# Fitting a three-helix minibinder to a leucine-rich helical face of a CBS domain protein

The target is a CBS domain-containing protein from Pseudomonadota. The site poses a mixed chemical problem. Its helices present a greasy surface of leucine, isoleucine, valine and alanine, which rewards buried nonpolar side chains, but acidic and basic residues are scattered along the edges and need compatible partners. A binder must cover the first without mishandling the second.

The binder is an 83-residue bundle of three helices. Structures and changes in binding alike were computed, not measured.

Target sequence: MTIAALCARDVATLPRGATVQDAARLMRARHVGDVVIVGSADSGVPLGILTDRDIAIEVIGQGLAPAQTPVESAMSAPLLTLREDDGVLESLSRMAARGVRRAPVLDRAGRLSGLVSVDDLVPLLARELAKVSVLIRRGQRHEARKTEDTFKDEFVT

Starting binder sequence: HHHDDDRRFWRRIARKFNAVNSAFLRALAEGAGDDAYIYIIQQLKALLEEIMARAEADGDEELYEEAKEVLEELEEIEEALRQ

In the starting model, helix 1 of the binder laid Trp10, Ile13, Phe17 and Phe24 along target residues from Ile136 back to Val122. Helix 2 added Tyr37, Ile41, Leu44 and Leu48. Helix 3 ran past target Leu89, Leu92, Leu121 and Leu124, with binder Glu66 and Glu73 paired to target Arg138 and Lys131. Each step below was compared with the working design, meaning the best version so far.

## 1. D6G, E73S and Q83E

Seemingly, the triple variant's affinity for the target was about the same as that of the working design, by prediction. On helix 1, D6G removed a salt bridge with target Lys146. On helix 3, E73S gave up the one with Lys131 but stayed against Glu128. At the C-terminal end, Q83E settled on Ala96. Losing Glu73's closeness to acidic Glu128 may have offset the lost pairing. The working design was unchanged.

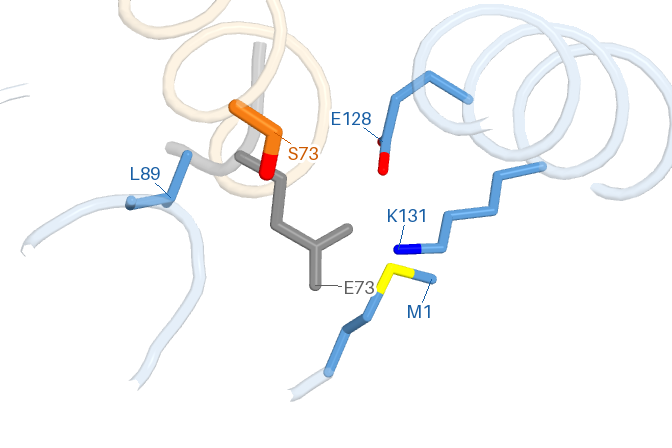
Close-up of E73S, with the old side chain in gray, the new one in orange and target residues Met1, Leu89, Glu128 and Lys131 in blue. These views use one predicted model apiece and draw its polar contacts as dashes; some don't hold up in repeat predictions, and the text doesn't count them.

## 2. L63M

L63M against the target: no appreciable effect, according to the prediction. Leu63, on helix 3, had only grazed target Leu135. The longer methionine lay against both Leu135 and Arg138. The added contact was probably too peripheral to matter, and Leu63 was kept.

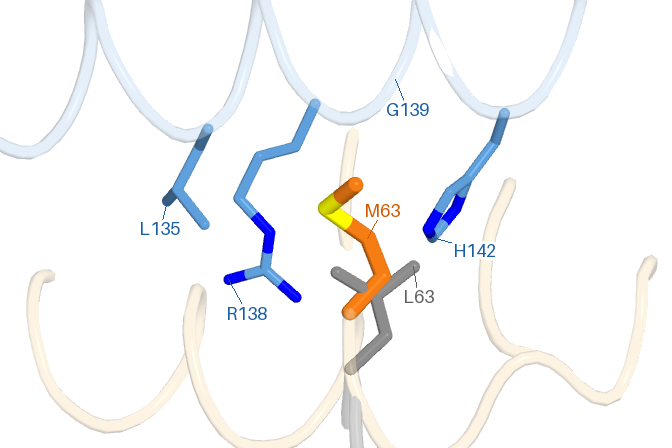
Close-up of L63M with target residues Leu135, Arg138, Gly139 and His142.

## 3. A80V

Binding to the target was examined for the A80V variant, and the predicted result was near parity with the working design. Ala80 sits on helix 3 against target Leu92 and Leu121, and valine touched the same two leucines. Neighboring Ile77 lost its contact with Leu121, which may have canceled any benefit of the larger side chain. Ala80 stayed.

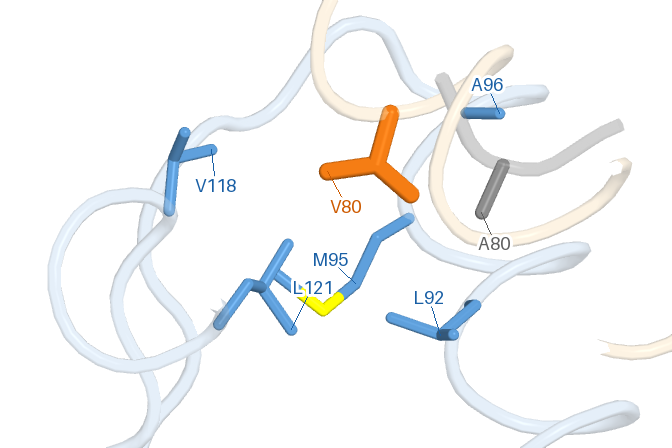
Close-up of A80V with target residues Leu92, Met95, Ala96, Val118 and Leu121.

## 4. L28F, Y37Q and E73A

Applied to this binder, the three substitutions together were predicted to be roughly neutral for binding the target. On helix 1, L28F made firmer contact with target Val122. On helix 2, Y37Q kept Leu125 but lost Val122. On helix 3, E73A dropped the Lys131 salt bridge and rested on Leu89 and Glu128. Gains and losses in nonpolar contact plausibly balanced, and none of the three was carried forward.

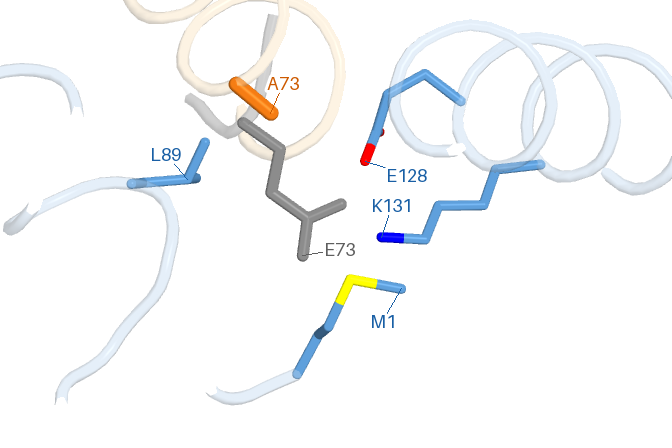
Close-up of E73A with target residues Met1, Leu89, Glu128 and Lys131.

## 5. H3F, L44Y and E62V

Seemingly, the triple variant's affinity for the target was lower than that of the working design, by prediction. Near the start of helix 1, H3F lost the contact with target Lys146 and the hydrogen bond to Thr150, merely skirting Glu143 and Thr147. On helix 2, L44Y still met Leu129. On helix 3, E62V left a marginal position near Arg138. The contacts do not show which substitution was responsible. All three were dropped.

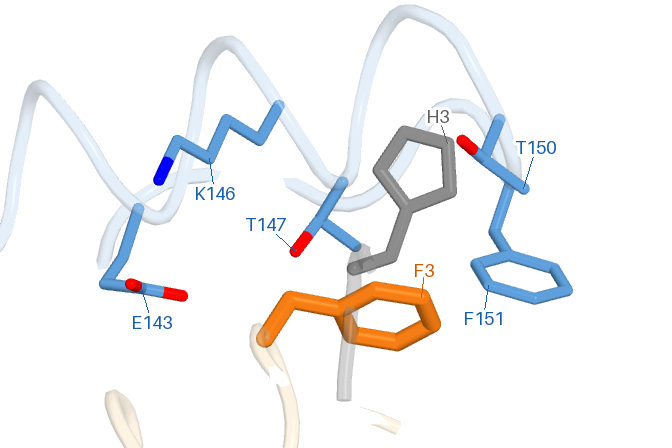
Close-up of H3F with target residues Glu143, Lys146, Thr147, Thr150 and Phe151.

## 6. H3W, V70I and A80L

H3W, V70I and A80L against the target: about no effect, as predicted. Trp3 exchanged the histidine's contacts for one with target Thr147. On helix 3, Ile70 reached Val132 and Leu135 as well as Lys131, while Leu80 spread over Leu92, Met95, Ala96 and Leu121. The wider nonpolar contact brought no overall predicted gain, and the contacts do not explain why. The working design stood.

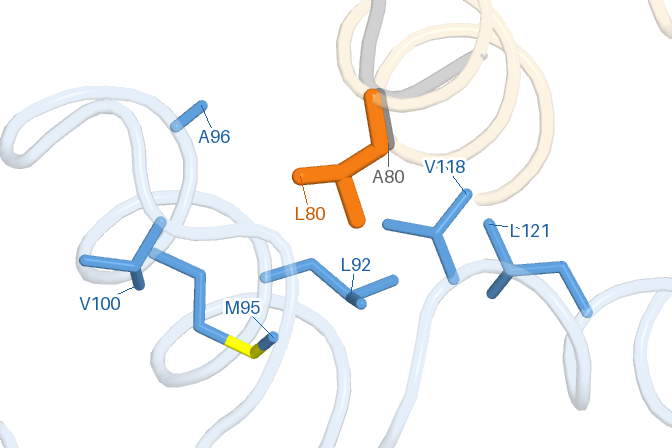
Close-up of A80L, the old binder laid onto the new pose, with target residues Leu92, Met95, Ala96, Val100, Val118 and Leu121.

## 7. H3D, W10L and V70I

Binding to the target was examined for the H3D, W10L and V70I variant, and the predicted result was close to parity with the working design. Asp3 came near target Glu143, an unfavorable match of charge. On helix 1, W10L gave up Ile136 but touched Gly139, Gln140 and Glu143. Ile70 again reached Val132 and Leu135, which may have compensated for the losses. Nothing was carried forward.

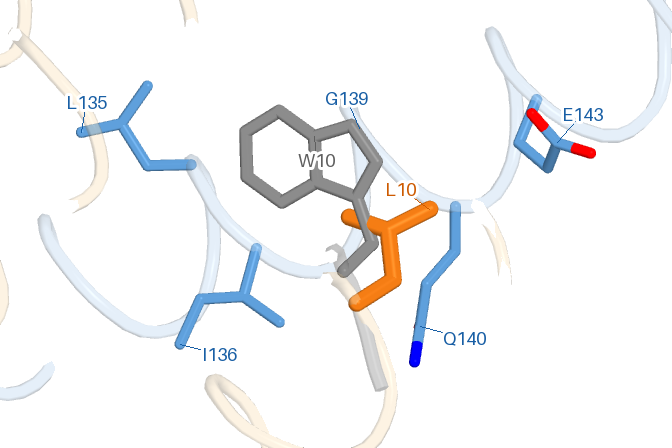
Close-up of W10L with target residues Leu135, Ile136, Gly139, Gln140 and Glu143.

## 8. R7E, I13L and F17Y

Applied to this binder, these three helix 1 substitutions were predicted to be about neutral for binding the target. R7E replaced a salt bridge with target Glu143 by a hydrogen bond to Thr147. I13L stayed on Ile136. F17Y kept its contacts with Leu129, Val132, Ser133 and Ile136, and its side chain added a hydrogen bond to the backbone of Leu129. The new polar contacts may have made up for the lost charge pairing. The working design remained as it was.

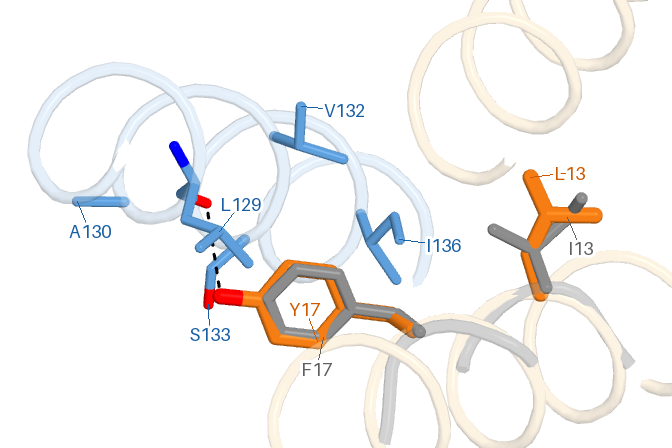
Close-up of F17Y and I13L with target residues Leu129, Ala130, Val132, Ser133 and Ile136.

## 9. E76I

Seemingly, the E76I variant's affinity for the target was far higher than that of the working design, by prediction. Glu76, on helix 3, had placed a charged side chain against target Leu89. Isoleucine covered Leu89 and Leu92, and neighboring Ile77 also came onto Leu89. The likely reason is that a nonpolar side chain suits these leucines where a carboxylate does not. As the only change made, E76I earned the credit itself and entered the working design.

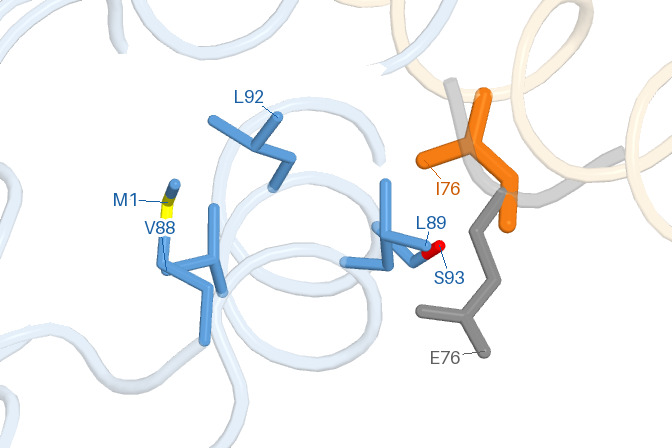
Close-up of E76I with target residues Met1, Val88, Leu89, Leu92 and Ser93.

## 10. R7K, L28Y and L74Q

R7K, L28Y and L74Q against the target: favorable, by prediction. On helix 1, R7K lost the salt bridge with target Glu143 and found no steady replacement, while L28Y stayed on Val122. On helix 3, Leu74 had lain against Glu128; glutamine kept that contact and added a hydrogen bond. A polar partner for this acid may have helped, but the three effects were not separated. All three joined E76I in the working design.

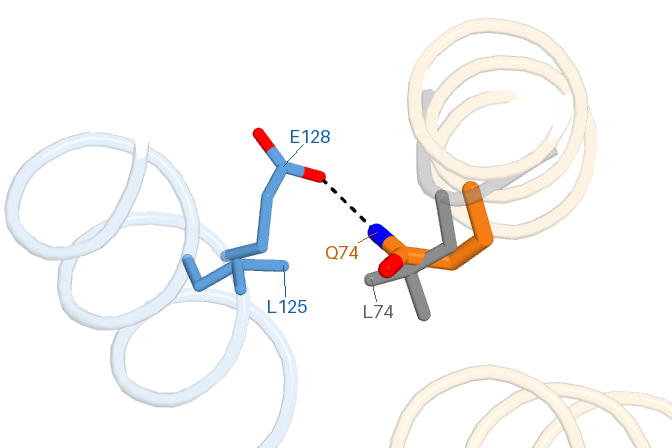
Close-up of L74Q with target residues Leu125 and Glu128.

## 11. E66D

Binding to the target was examined for the E66D variant, and the predicted result was near parity with the working design. On helix 3, the shorter aspartate kept the salt bridge with target Arg138 but lost contact with Leu135. Keeping the charge pairing may have been enough to hold binding level. Glu66 was retained.

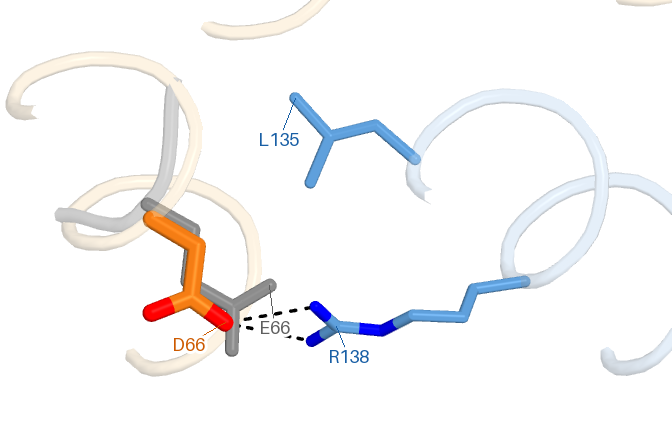
Close-up of E66D with target residues Leu135 and Arg138.

## 12. D34S, I40V and A80V

Applied to this binder, the three substitutions together were predicted to be detrimental to binding the target. On helix 2, D34S lost a salt bridge with target Arg101, and I40V only skimmed Leu125. On helix 3, Val80 gained Ala96 and Leu121, but Ile76 and Ile77 both came away from Leu89. That lost nonpolar contact may account for the decline, though no single substitution can be blamed. The working design was kept.

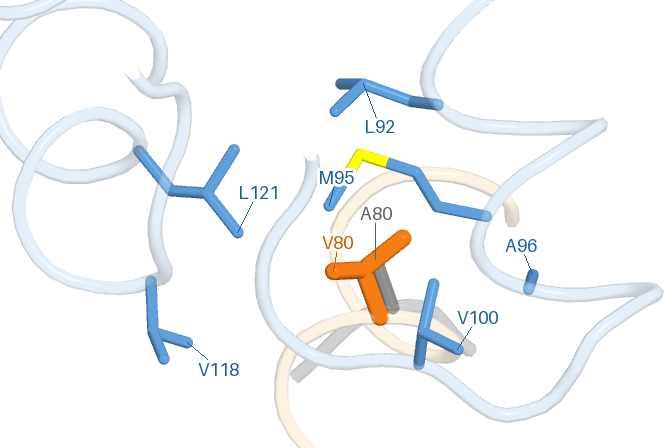
Close-up of A80V with target residues Leu92, Met95, Ala96, Val100, Val118 and Leu121.

## 13. I41K, E66W and V70T

Seemingly, the triple variant's affinity for the target was far lower than that of the working design, by prediction. Before the change, Ile41 on helix 2 met target Leu125, while Glu66 and Val70 on helix 3 met Leu135, Arg138 and Lys131. The variant's placement was too uncertain to read new contacts. Putting a charged lysine against Leu125 is one plausible cause; the shares of the three remain unknown. All were rejected.

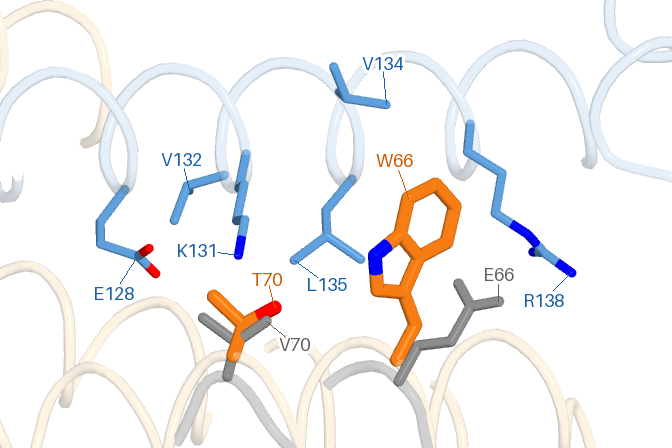
Close-up of E66W and V70T with target residues Glu128, Lys131, Val132, Val134, Leu135 and Arg138.

## 14. F17Y, D34E and Q74L

F17Y, D34E and Q74L against the target: unfavorable, by prediction. Tyr17 kept the phenylalanine's contacts and again bonded to the backbone of target Leu129. Glu34 preserved the salt bridge with Arg101. Leu74, however, lost the hydrogen bond to Glu128, and the backbone hydrogen bond from binder Leu81 to Arg101 also disappeared. These polar losses may explain the result, without isolating one substitution. The working design stayed put.

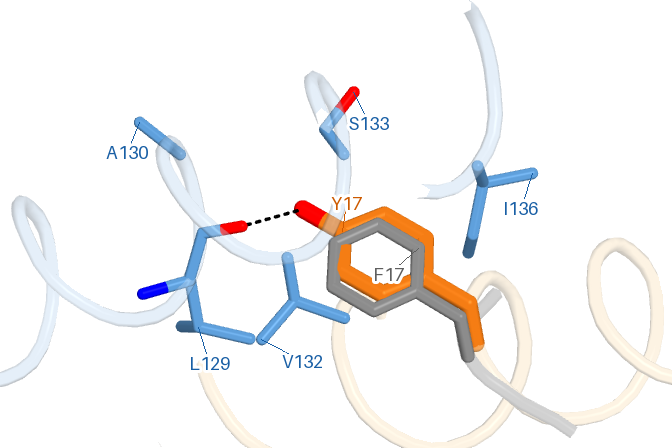
Close-up of F17Y with target residues Leu129, Ala130, Val132, Ser133 and Ile136.

## 15. D34E, L63H and L81H

Binding to the target was examined for the D34E, L63H and L81H variant, and the predicted result was a large loss relative to the working design. Glu34 now left Arg101 for Ala96 and Val118. The His63 side chain gained a hydrogen bond to the backbone of target Leu135. On helix 3, His81 lost both Leu121 and the backbone hydrogen bond to Arg101. Replacing nonpolar Leu81 with a more polar side chain may have contributed, but the changes came together. None was kept.

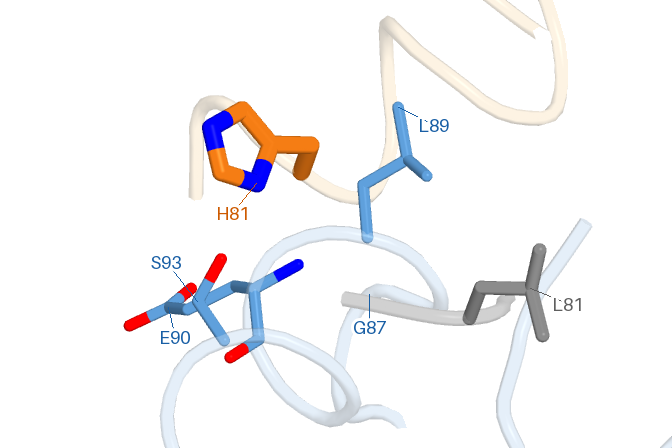
Close-up of L81H, the old binder laid onto the new pose, with target residues Gly87, Leu89, Glu90 and Ser93.

## 16. N21F, F24L and I77E

Applied to this binder, the three substitutions together were predicted to be strongly detrimental to binding the target. Asn21 had been marginal on helix 1, whereas Phe24 covered target Val122, Leu125, Ala126 and Leu129. Ile77, on helix 3, met Leu89, Leu124, Leu125 and Glu128. The new contacts could not be modelled reliably. An acid at position 77 would suit neither the leucines nor Glu128, a likely but unisolated cause. The working design was retained.

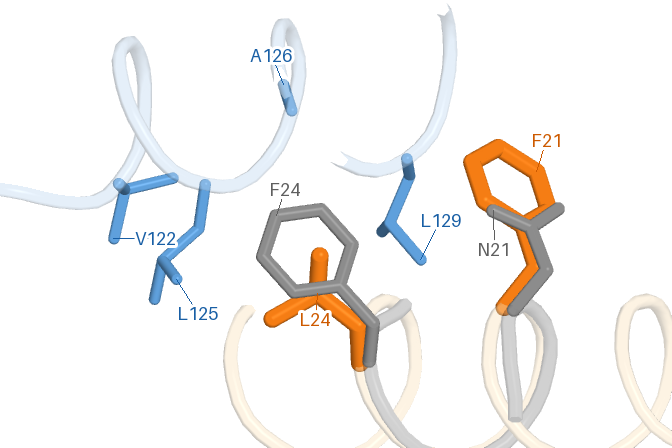
Close-up of F24L and N21F, the variant laid onto the earlier design's pose, with target residues Val122, Leu125, Ala126 and Leu129.

## 17. A14L, E73D and Q74L

Seemingly, the triple variant's affinity for the target was lower than that of the working design, by prediction. On helix 1, Leu14 gained firm contact with target Ile136. Asp73 kept the glutamate's contacts, including the salt bridge with Lys131. Leu74 again lost the hydrogen bond to Glu128, which may have weighed against the variant, although the other two substitutions cannot be excluded. None was adopted.

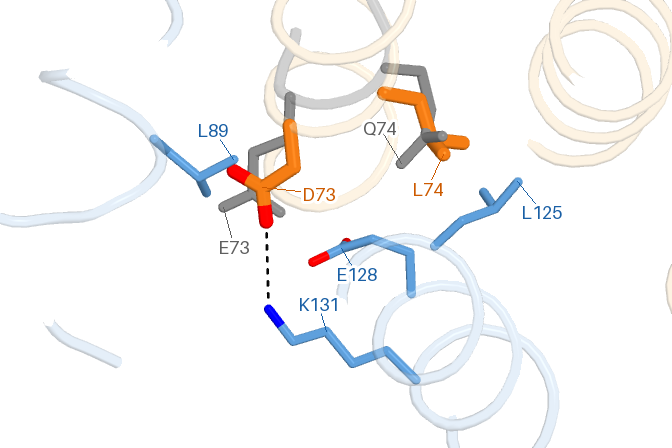
Close-up of E73D and Q74L with target residues Leu89, Leu125, Glu128 and Lys131.

## The resulting design and what the target wants

The best design was the one reached at step 10, carrying E76I, R7K, L28Y and L74Q. Its binding was predicted to be far better than that of the starting binder.

Final binder sequence: HHHDDDKRFWRRIARKFNAVNSAFLRAYAEGAGDDAYIYIIQQLKALLEEIMARAEADGDEELYEEAKEVLEEQEIIEEALRQ

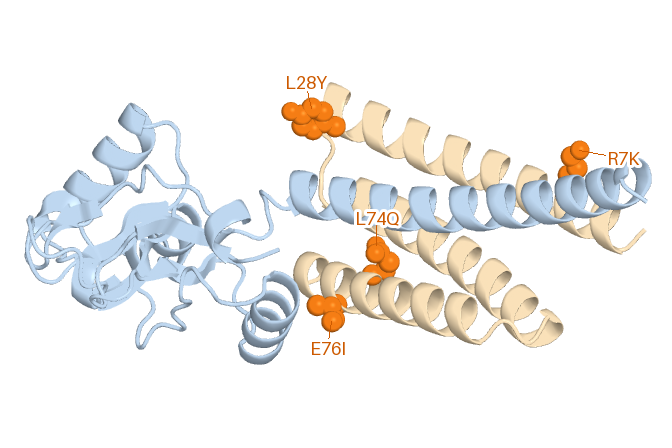
The whole final complex, with the target in pale blue, the binder in pale orange and the side chains that differ from the start as orange spheres.

The predictions favor a continuous nonpolar surface on the binder. The clearest lesson is at position 76, where isoleucine suits target Leu89 and Leu92 far better than glutamate. Phe17, Phe24, Ile41, Leu44, Ile77 and Leu81 form much of the remaining nonpolar interface. Charge at 41 or 77, or histidine at 81, is best avoided, though each was tested only in company. Extra bulk is no guarantee: valine at 80 was neutral alone, and larger side chains there and at 70 brought no clear gain.

At the edges, polarity should match the neighbor. Glutamine at 74 is favored beside target Glu128: it arrived in an improved combination, and returning to leucine accompanied two declines, but it was never tested alone. An acid at 66 suits Arg138, and aspartate served about as well as glutamate. Asp34 is worth keeping near Arg101, with the caution that its replacements were always tested alongside other changes. The Glu73 salt bridge with Lys131 looks less critical, since combinations with serine or alanine there held level. Position 3 tolerated tryptophan or aspartate in combinations, so its original contacts do not appear essential.